# Fitting a helical minibinder to a Pop8-like protein

A surface built largely from β-strands poses a mixed chemical problem. Oily side chains lie beside charged and hydroxyl-bearing ones, so a binder must cover the former without leaving the latter short of partners. Here the target is a ribonucleases P/MRP subunit Pop8-like domain-containing protein from Candida, and the binder has 69 residues and meets it with two helices.

Target sequence, possibly one domain of the protein: MNNYTNYYLFEQSFPDPSIHQDETKLLEYDNNIDIDMITWKSIILLSLNKLYGLIGESSPFDLLTKIDSKTILIRIHKDDFFKFNNSLMSWTFNLNMYYPIDVGCYVKVINLGEFVGLSI

Starting binder: HSKEKEKLKQKRIKRLKKEIRKKLREMYQLEYNYAKSGGQGEEEFQREKRRINRRLSRLVEQLYRVLQQ

Folding the sequences together gives this model.
Amino acid sequence: MNNYTNYYLFEQSFPDPSIHQDETKLLEYDNNIDIDMITWKSIILLSLNKLYGLIGESSPFDLLTKIDSKTILIRIHKDDFFKFNNSLMSWTFNLNMYYPIDVGCYVKVINLGEFVGLSI
Amino acid sequence: HSKEKEKLKQKRIKRLKKEIRKKLREMYQLEYNYAKSGGQGEEEFQREKRRINRRLSRLVEQLYRVLQQ
């Protein structure tokens, strides 16, 4: 991966507003669910595979750090931004794939663009 | 001594992540308001988006440097 051409993205999980969901389950999502790095990797890989198949899934990305229980910072090649954004925007999932909670979710992306923070 | 330094590092990380969350919430609100208006005030929207992105980039830079210590 070329460090000078990388984009930095925040990815945040939200409950899916297009479906009705039990308020007790939404509170448990808010209070008790902490999406770990392995789960984030799976979410991202599955979304890429769903839209673009194995070629999409081979796109490199780095999981840098979690911002909170629902938000992660990642790094990708800048040329891949639309592939990642389209994949995540188009895919909803249920957290019961990973945790004992029945909450439908989606991922929202904030693109910081090229990160120059390691420059002099 | 090294235990105390690690505590201070983690406190700084926590504070930076809290500030990042605040700015992300501001960005989500900005985008929501712009979409709700049907895209009115695009120049103001882009100016505010750039302002929040600059702050987020500075916070991420600070966080990354602390994480590398």
């Amino acid at each position: 991966m070329n460090n000078y051409t990388n984009y930095y993205l925040f990815e945040q999980s939200f409950p899916d507003p297009s479906i009705h969901q039990d308020e007790t389950k939404l509170l448990e999502y808010d209070n008790n669910i902490d999406i770990d790095m392995i789960t984030w990797k799976s979410i991202i890989l599955l979304s890429l595979n769903k839209l673009y198949g194995l070629i999409g899934e081979s796109s490199p990305f780095d999981l840098l750090t979690k911002i909170d229980s629902k938000t992660i910072l990642i790094r990708i090649h800048k040329d891949d931004f639309f592939k990642f954004n389209n994949s995540l925007m188009s895919w909803t999932f249920n957290l019961n794939m990973y945790y004992p909670i029945d909450v439908g979710c989606y991922v929202k992306v904030i693109n910081l663009g090229e990160f120059v923070g390691l420059s002099i | 001594h090294s235990k105390e330094k690690e505590k201070l590092k983690q406190k700084r990380i926590k504070r930076l992540k809290k500030e990042i969350r605040k700015k992300l919430r501001e960005m989500y609100q900005l985008e929501y308001n712009y979409a709700k208006s049907g895209g009115q005030g695009e120049e103001e929207f882009q100016r505010e988006k750039r302002r929040i992105n600059r702050r987020l980039s500075r916070l991420v830079e600070q966080l990354y440097r602390v994480l590398q210590q």

All structures, and all judgments of whether binding rises, falls or holds steady, come from computation rather than measurement. Each step makes one swap in the baseline, meaning the best binder so far. Swapped residues always belong to the binder.

## The Asp68 edge and the face of helix 2

The first step, Arg21Glu in helix 1, is predicted to weaken binding. Arg21 rests against the target's Asp68. Glutamate keeps that contact but sets one negative charge beside another, and the repulsion is a likely cause. The binder's Leu56 also loses the target's Leu112. The starting design remains the baseline.

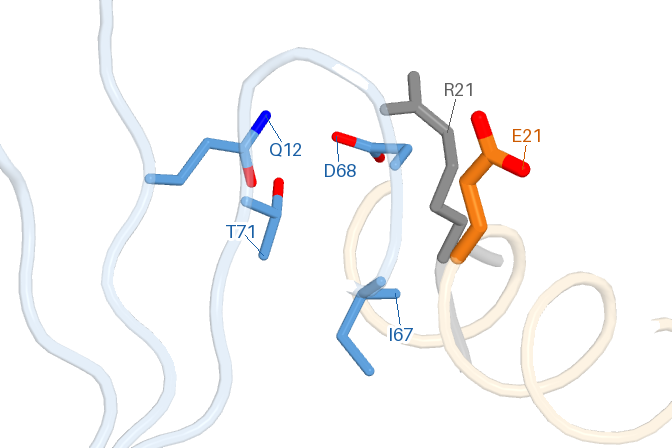
Arg21Glu beside the target's Ile67 and Asp68, with the old side chain in gray, the new one in orange and target residues in blue. Only one of the repeated predictions is pictured each time, with dashes for its possible hydrogen bonds; some don't hold up in repeat predictions, and the text doesn't count them.

Leu56Phe, in helix 2, is expected to reduce affinity sharply. Both side chains lie against the target's Phe10 and Leu112, but with the ring in place the binder's Tyr28 loses the target's Phe14. The bulkier group may disturb how the helices sit, even though it is suitably hydrophobic.

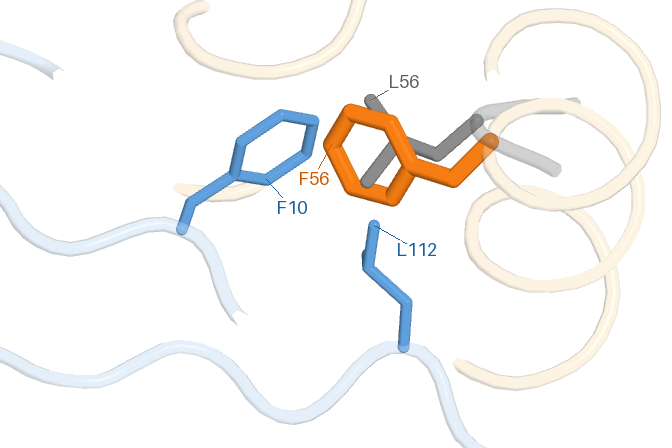
Leu56Phe with the target's Phe10 and Leu112.

Near the end of helix 2, Leu67Tyr ranks worse. Tyrosine keeps leucine's contact with the target's Thr65 and adds a hydrogen bond to it, while the binder's Glu61 parts from the target's Gly117. A new hydrogen bond may gain little when both partners could already bond to water.

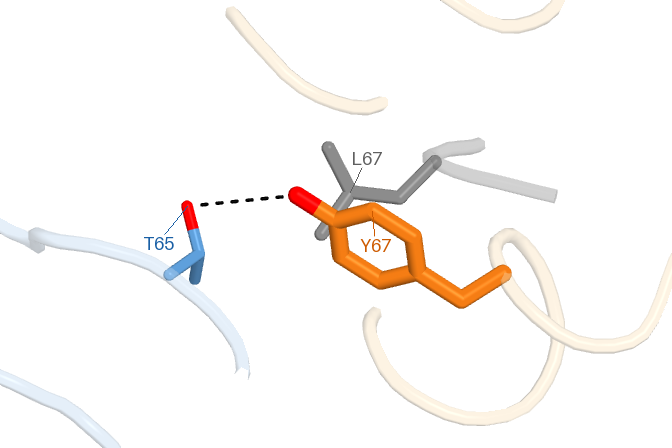
Leu67Tyr with the target's Thr65.

The Leu63Pro variant is expected to be a much weaker binder. Leu63 only grazes the target's Thr65 and Ile67, yet with proline the complex cannot be modelled reliably. Proline lacks the backbone hydrogen that a helix needs, so damage to helix 2 is a plausible explanation.

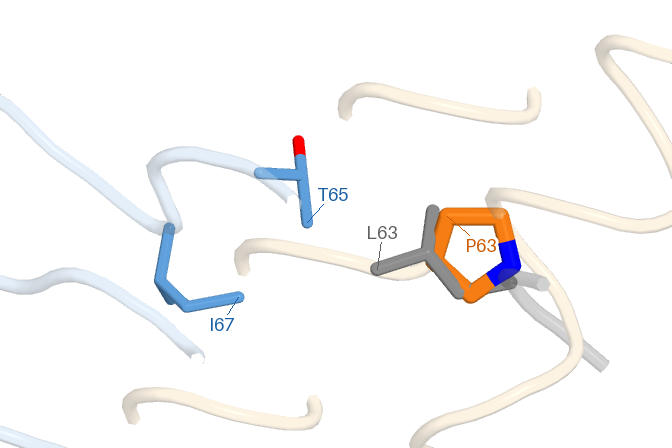
Leu63Pro, with the variant laid onto the earlier design's pose, near the target's Thr65 and Ile67.

Arg21Pro is predicted to impair binding. Proline touches the target's Ile67 in place of Asp68. Elsewhere, the binder's Ser57 gains the target's Phe115 and the binder's Glu61 loses Gly117. The swap removes a positive charge near an acid and probably strains helix 1 as well.

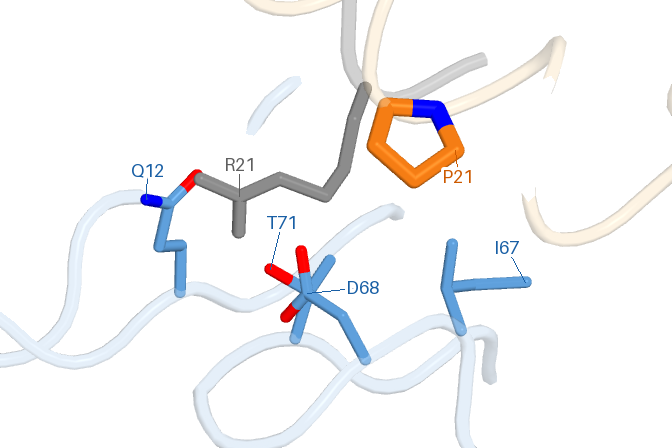
Arg21Pro with the target's Ile67 and Asp68.

## The hydrophobic patch around Phe10

Val60Trp ranks far worse. From helix 2, valine nestles among the target's Phe10, Leu73 and Leu112, whereas the tryptophan variant finds no dependable placement on the target. The large indole ring probably cannot fit between the helix and the strands.

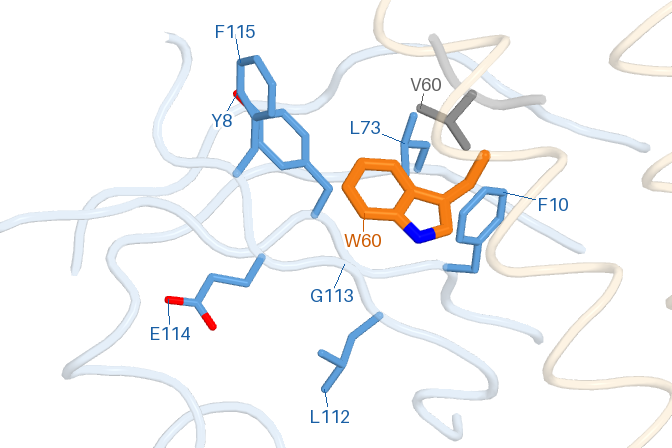
Val60Trp among the target's Phe10, Leu73, Leu112 and Phe115.

In helix 1, Leu24Val is expected to reduce affinity. Leucine reaches the target's Phe10, but the shorter valine meets Ile110 instead, and the binder shifts. Its Ile20 and Leu56 also leave Phe10, and its Tyr28 leaves Phe14. New contacts, from the binder's Ser57 to the target's Leu112 backbone and from its Tyr64 to the target's Arg75, apparently do not repay the lost hydrophobic cover.

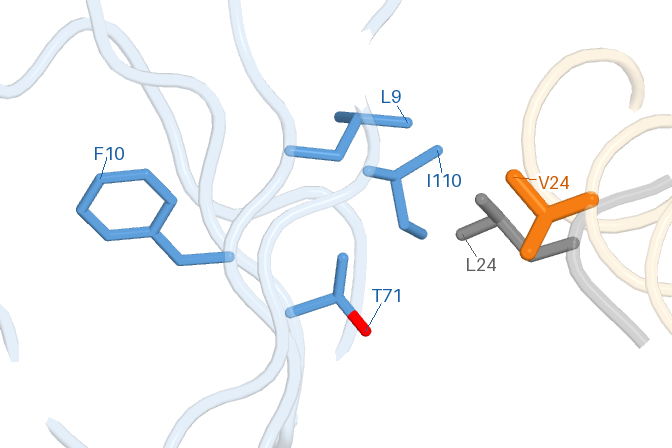
Leu24Val with the target's Phe10 and Ile110.

Ile20Phe, a turn earlier in that helix, is predicted to weaken binding greatly. The ring keeps isoleucine's partners, the target's Phe10 and Ile67, but the binder moves. Its Leu56 comes off Phe10 and its Glu61 off Gly117, while its Ser57 picks up Phe115. The extra bulk seems to be accommodated at the expense of the overall fit.

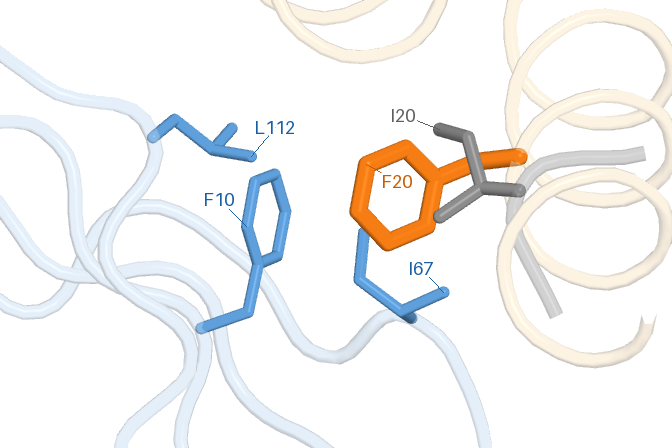
Ile20Phe with the target's Phe10, Ile67 and Leu112.

## Charged positions around the patch

With Glu31Ala, the design is expected to be a far weaker binder. Glu31, in helix 1, forms a salt bridge with the target's Lys108, and alanine has no lasting contact at all. The binder's Lys17 also loses its hydrogen bond to the target's Thr65. The binder gains contacts with the target's Ile110 and Phe115, but these appear to be poor substitutes for the charge pair.

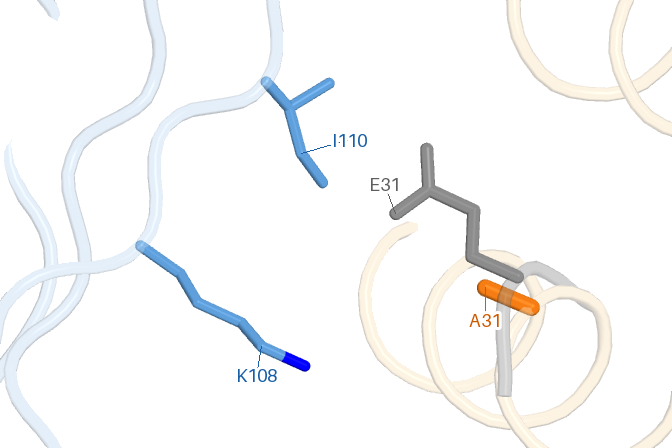
Glu31Ala with the target's Lys108 and Ile110.

Arg21Tyr ranks much worse. Tyrosine still lies against the target's Asp68, while the binder's Tyr28 loses the target's Phe14. Glutamate, proline and tyrosine all give up arginine's positive charge, which suggests that it matters here. The contacts do not clearly explain why tyrosine costs so much.

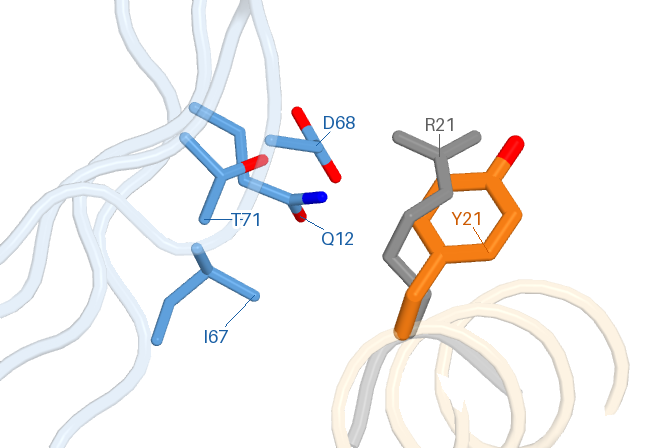
Arg21Tyr with the target's Ile67 and Asp68.

In helix 2, Glu61Tyr is predicted to impair binding. Old and new side chains both touch the target's Phe115 and Gly117, so the contacts leave this result unexplained. An aromatic neighbor is evidently no guarantee that a ring will help.

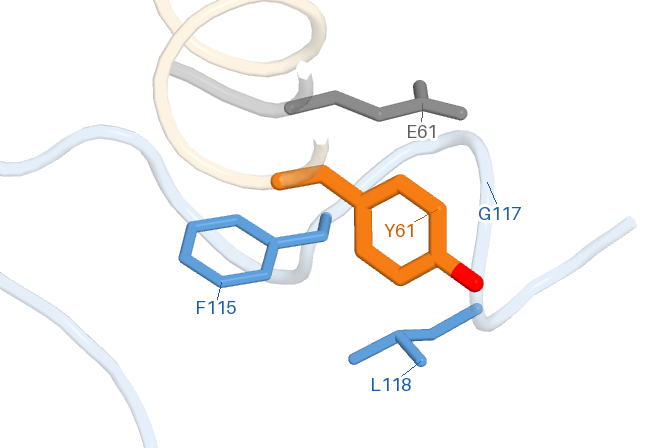
Glu61Tyr with the target's Phe115, Gly117 and Leu118.

Glu31Leu is expected to reduce affinity substantially. The salt bridge to the target's Lys108 disappears, leucine merely brushes Ile110, and the binder's Glu61 loses the target's Gly117. Since a small and a larger nonpolar residue both fare badly at position 31, the missing charge is the likeliest reason.

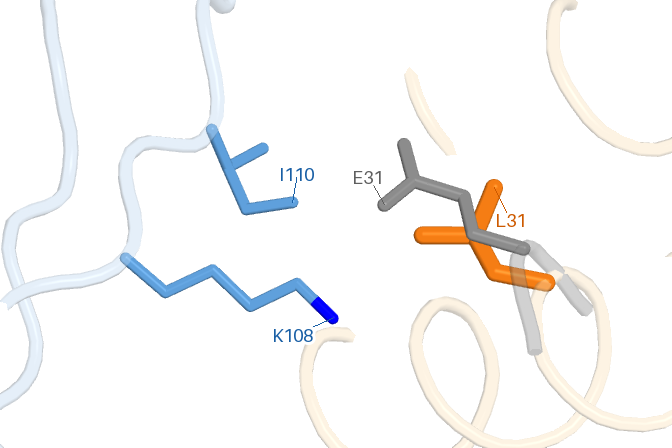
Glu31Leu with the target's Lys108 and Ile110.

## Helix 2 across the target's strands

Val60Met is predicted to weaken binding. Methionine keeps the target's Phe10 and Leu73 and trades Leu112 for Tyr8. The binder's Tyr64 gains the target's Leu64, while its Glu61 loses Gly117. A flexible chain may fit more easily than tryptophan and still be too large for the space.

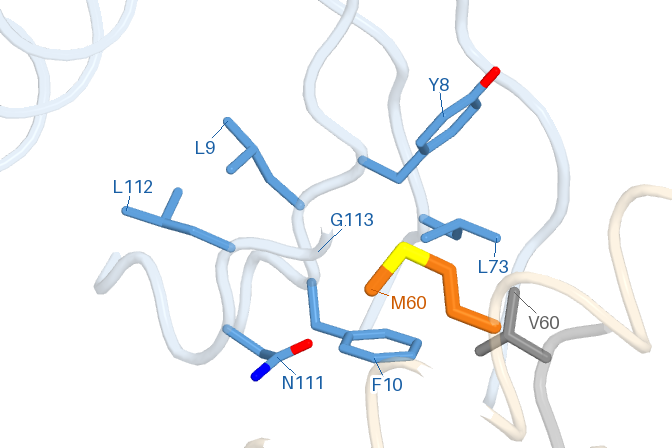
Val60Met with the target's Tyr8, Phe10, Leu73 and Leu112.

The next step, Leu56Ile, ranks worse. Leucine covers the target's Phe10 and Leu112, but isoleucine retains only a faint touch on Leu112. The binder shifts, again gaining the target's Leu64 and losing Gly117. Together with the phenylalanine result, this suggests that position 56 depends on leucine's shape, beyond its oiliness. The baseline is still the starting design.

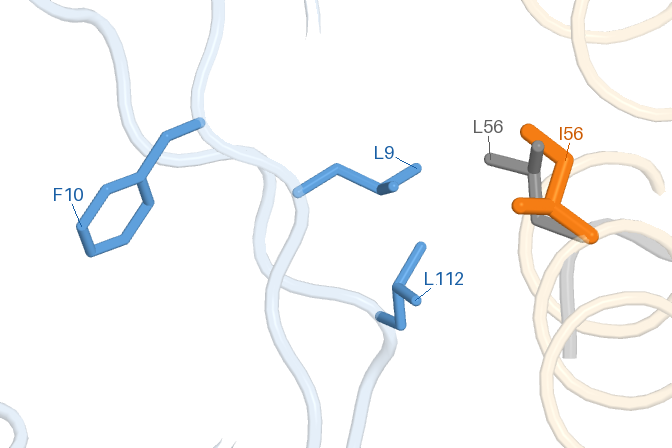
Leu56Ile with the target's Phe10 and Leu112.

Val60Ala is expected to enhance affinity. Like methionine, alanine trades the target's Leu112 for Tyr8 and keeps Phe10 and Leu73, but it takes up far less room. The binder settles into a new position, where its Leu63 meets the target's Thr65 and its Tyr64 meets the target's Tyr8 and Leu64, though its Glu61 loses Gly117. A small side chain probably lets helix 2 approach more closely, which would also account for the tryptophan and methionine results. This variant becomes the baseline.

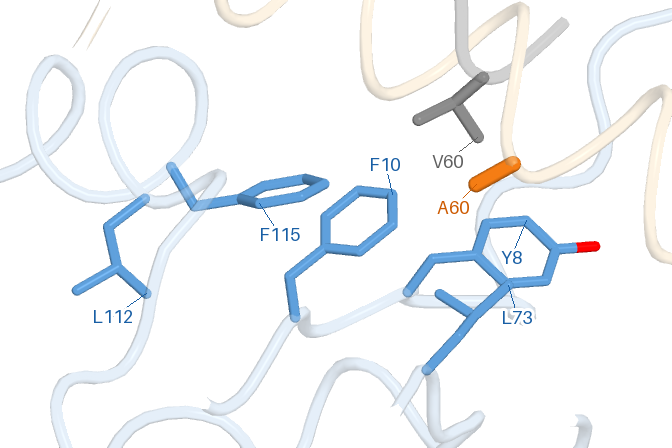
Val60Ala with the target's Tyr8, Phe10, Leu73 and Leu112.

Added to that design, Asn53Ile is predicted to improve binding. Asparagine lies against the target's Asn111, whereas isoleucine only skims Asn111 and Leu112. The larger changes are on helix 1, where Tyr28 gains a hydrogen bond to the target's Gln12 and contact with Gln12 and Lys108. Meanwhile the binder's Lys17, Arg21 and Leu24 lose packing against the target's Thr65, Ile67 and Phe10, respectively. The benefit may be indirect, as the contacts of position 53 do not explain it. The baseline now carries both Val60Ala and Asn53Ile.

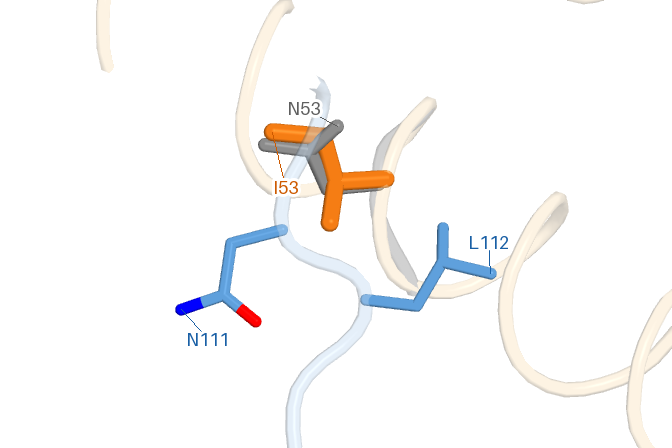
Asn53Ile, with the old binder laid onto the new pose, beside the target's Asn111 and Leu112.

## The Ile110 and Thr65 flanks

Met27Phe, in helix 1, ranks about the same as the baseline. Either side chain rests on the target's Ile110, and with phenylalanine the binder's Leu24 regains the target's Phe10. This position seems to accept either hydrophobic shape. With no clear gain, methionine stays.

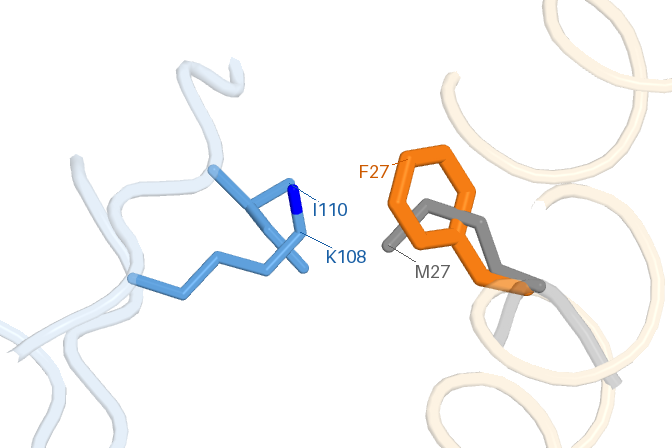
Met27Phe with the target's Lys108 and Ile110.

Leu63Phe is predicted to impair binding severely. The ring keeps leucine's contact with the target's Thr65, but other contacts rearrange. The binder gains packing against the target's Phe10 and Leu112, and its Arg21 moves from Asp68 to Ile67. Its Lys17 loses Ile67 and its Ala60 loses Phe115. The ring may wedge helix 2 out of its close fit, and the swap is not kept.

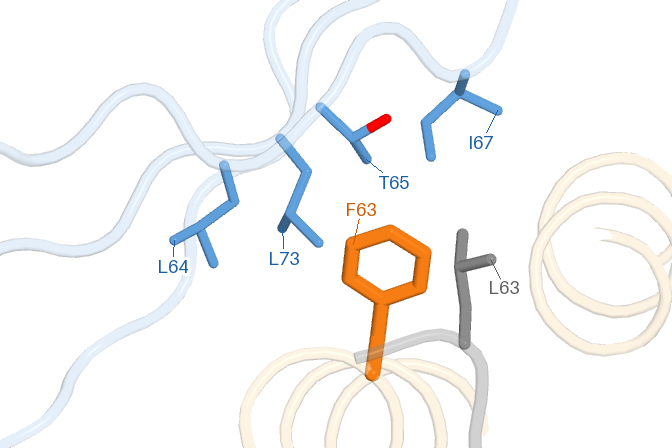
Leu63Phe with the target's Leu64, Thr65, Ile67 and Leu73.

Leu24Tyr is expected to give a much weaker binder. In this baseline, leucine sits only loosely against the target's Phe10, Gln12, Thr71 and Ile110. Tyrosine contacts the target's Leu9 and Thr71 and hydrogen-bonds to Asp68 and Thr71, while the binder's Tyr28 loses Ile110. Crowding, or the cost of burying polar groups, may outweigh those bonds. Leucine thus outranks both a smaller and a larger replacement, and it stays.

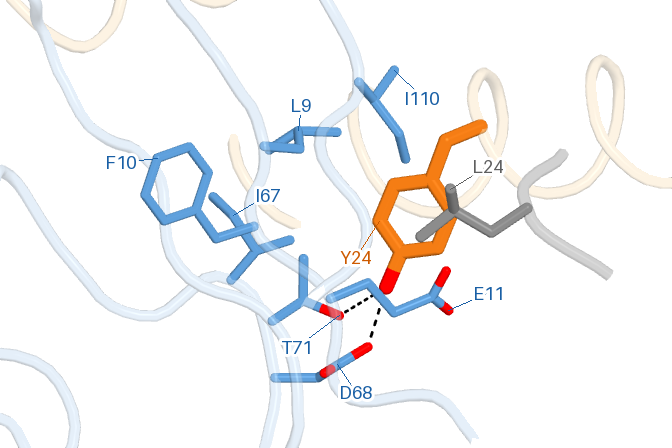
Leu24Tyr with the target's Leu9, Asp68, Thr71 and Ile110.

## What the target wants from a binder

The best design overall carries Val60Ala and Asn53Ile. It ranks far better than the starting binder, and its interface is predicted with confidence.

Final binder: HSKEKEKLKQKRIKRLKKEIRKKLREMYQLEYNYAKSGGQGEEEFQREKRRIIRRLSRLAEQLYRVLQQ

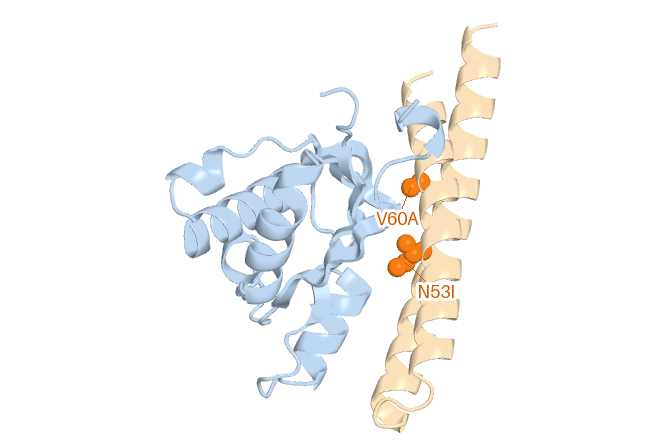
The whole final complex, with the target in pale blue, the binder in pale orange and the side chains that differ from the start as orange spheres.

The predictions favor aliphatic side chains of moderate size around the target's Phe10: isoleucine at binder position 20 and leucine at 24 and 56. Position 60 does best with little bulk, as alanine against the target's Leu73 and Phe115. Leucines at binder positions 63 and 67 suit the target's Thr65. Isoleucine is preferred to asparagine at 53, and position 27 takes methionine or phenylalanine over the target's Ile110.

Around this core, the predictions favor complementary charges, with the binder's Glu31 facing the target's Lys108 and its Arg21 beside Asp68. Glutamate is also preferred to tyrosine at 61, where it bonds to the target's Gly117 backbone. Other binder residues support the final model but are not tested by swaps. Lys17 hydrogen-bonds to the target's Thr65 and Lys66 backbone, and Ser57 to its Leu112 backbone. Tyr28 and Tyr64 combine broad packing with hydrogen bonds to the target's Gln12 and Arg75, respectively.

The predictions argue against proline within the helices, an acid beside the target's Asp68, loss of the Lys108 salt bridge, and aromatic rings at binder positions 20, 21, 24, 56, 60, 61, 63 and 67. On this surface, they favor a close fit of both helices over extra bulk or an added hydrogen bond at a single position.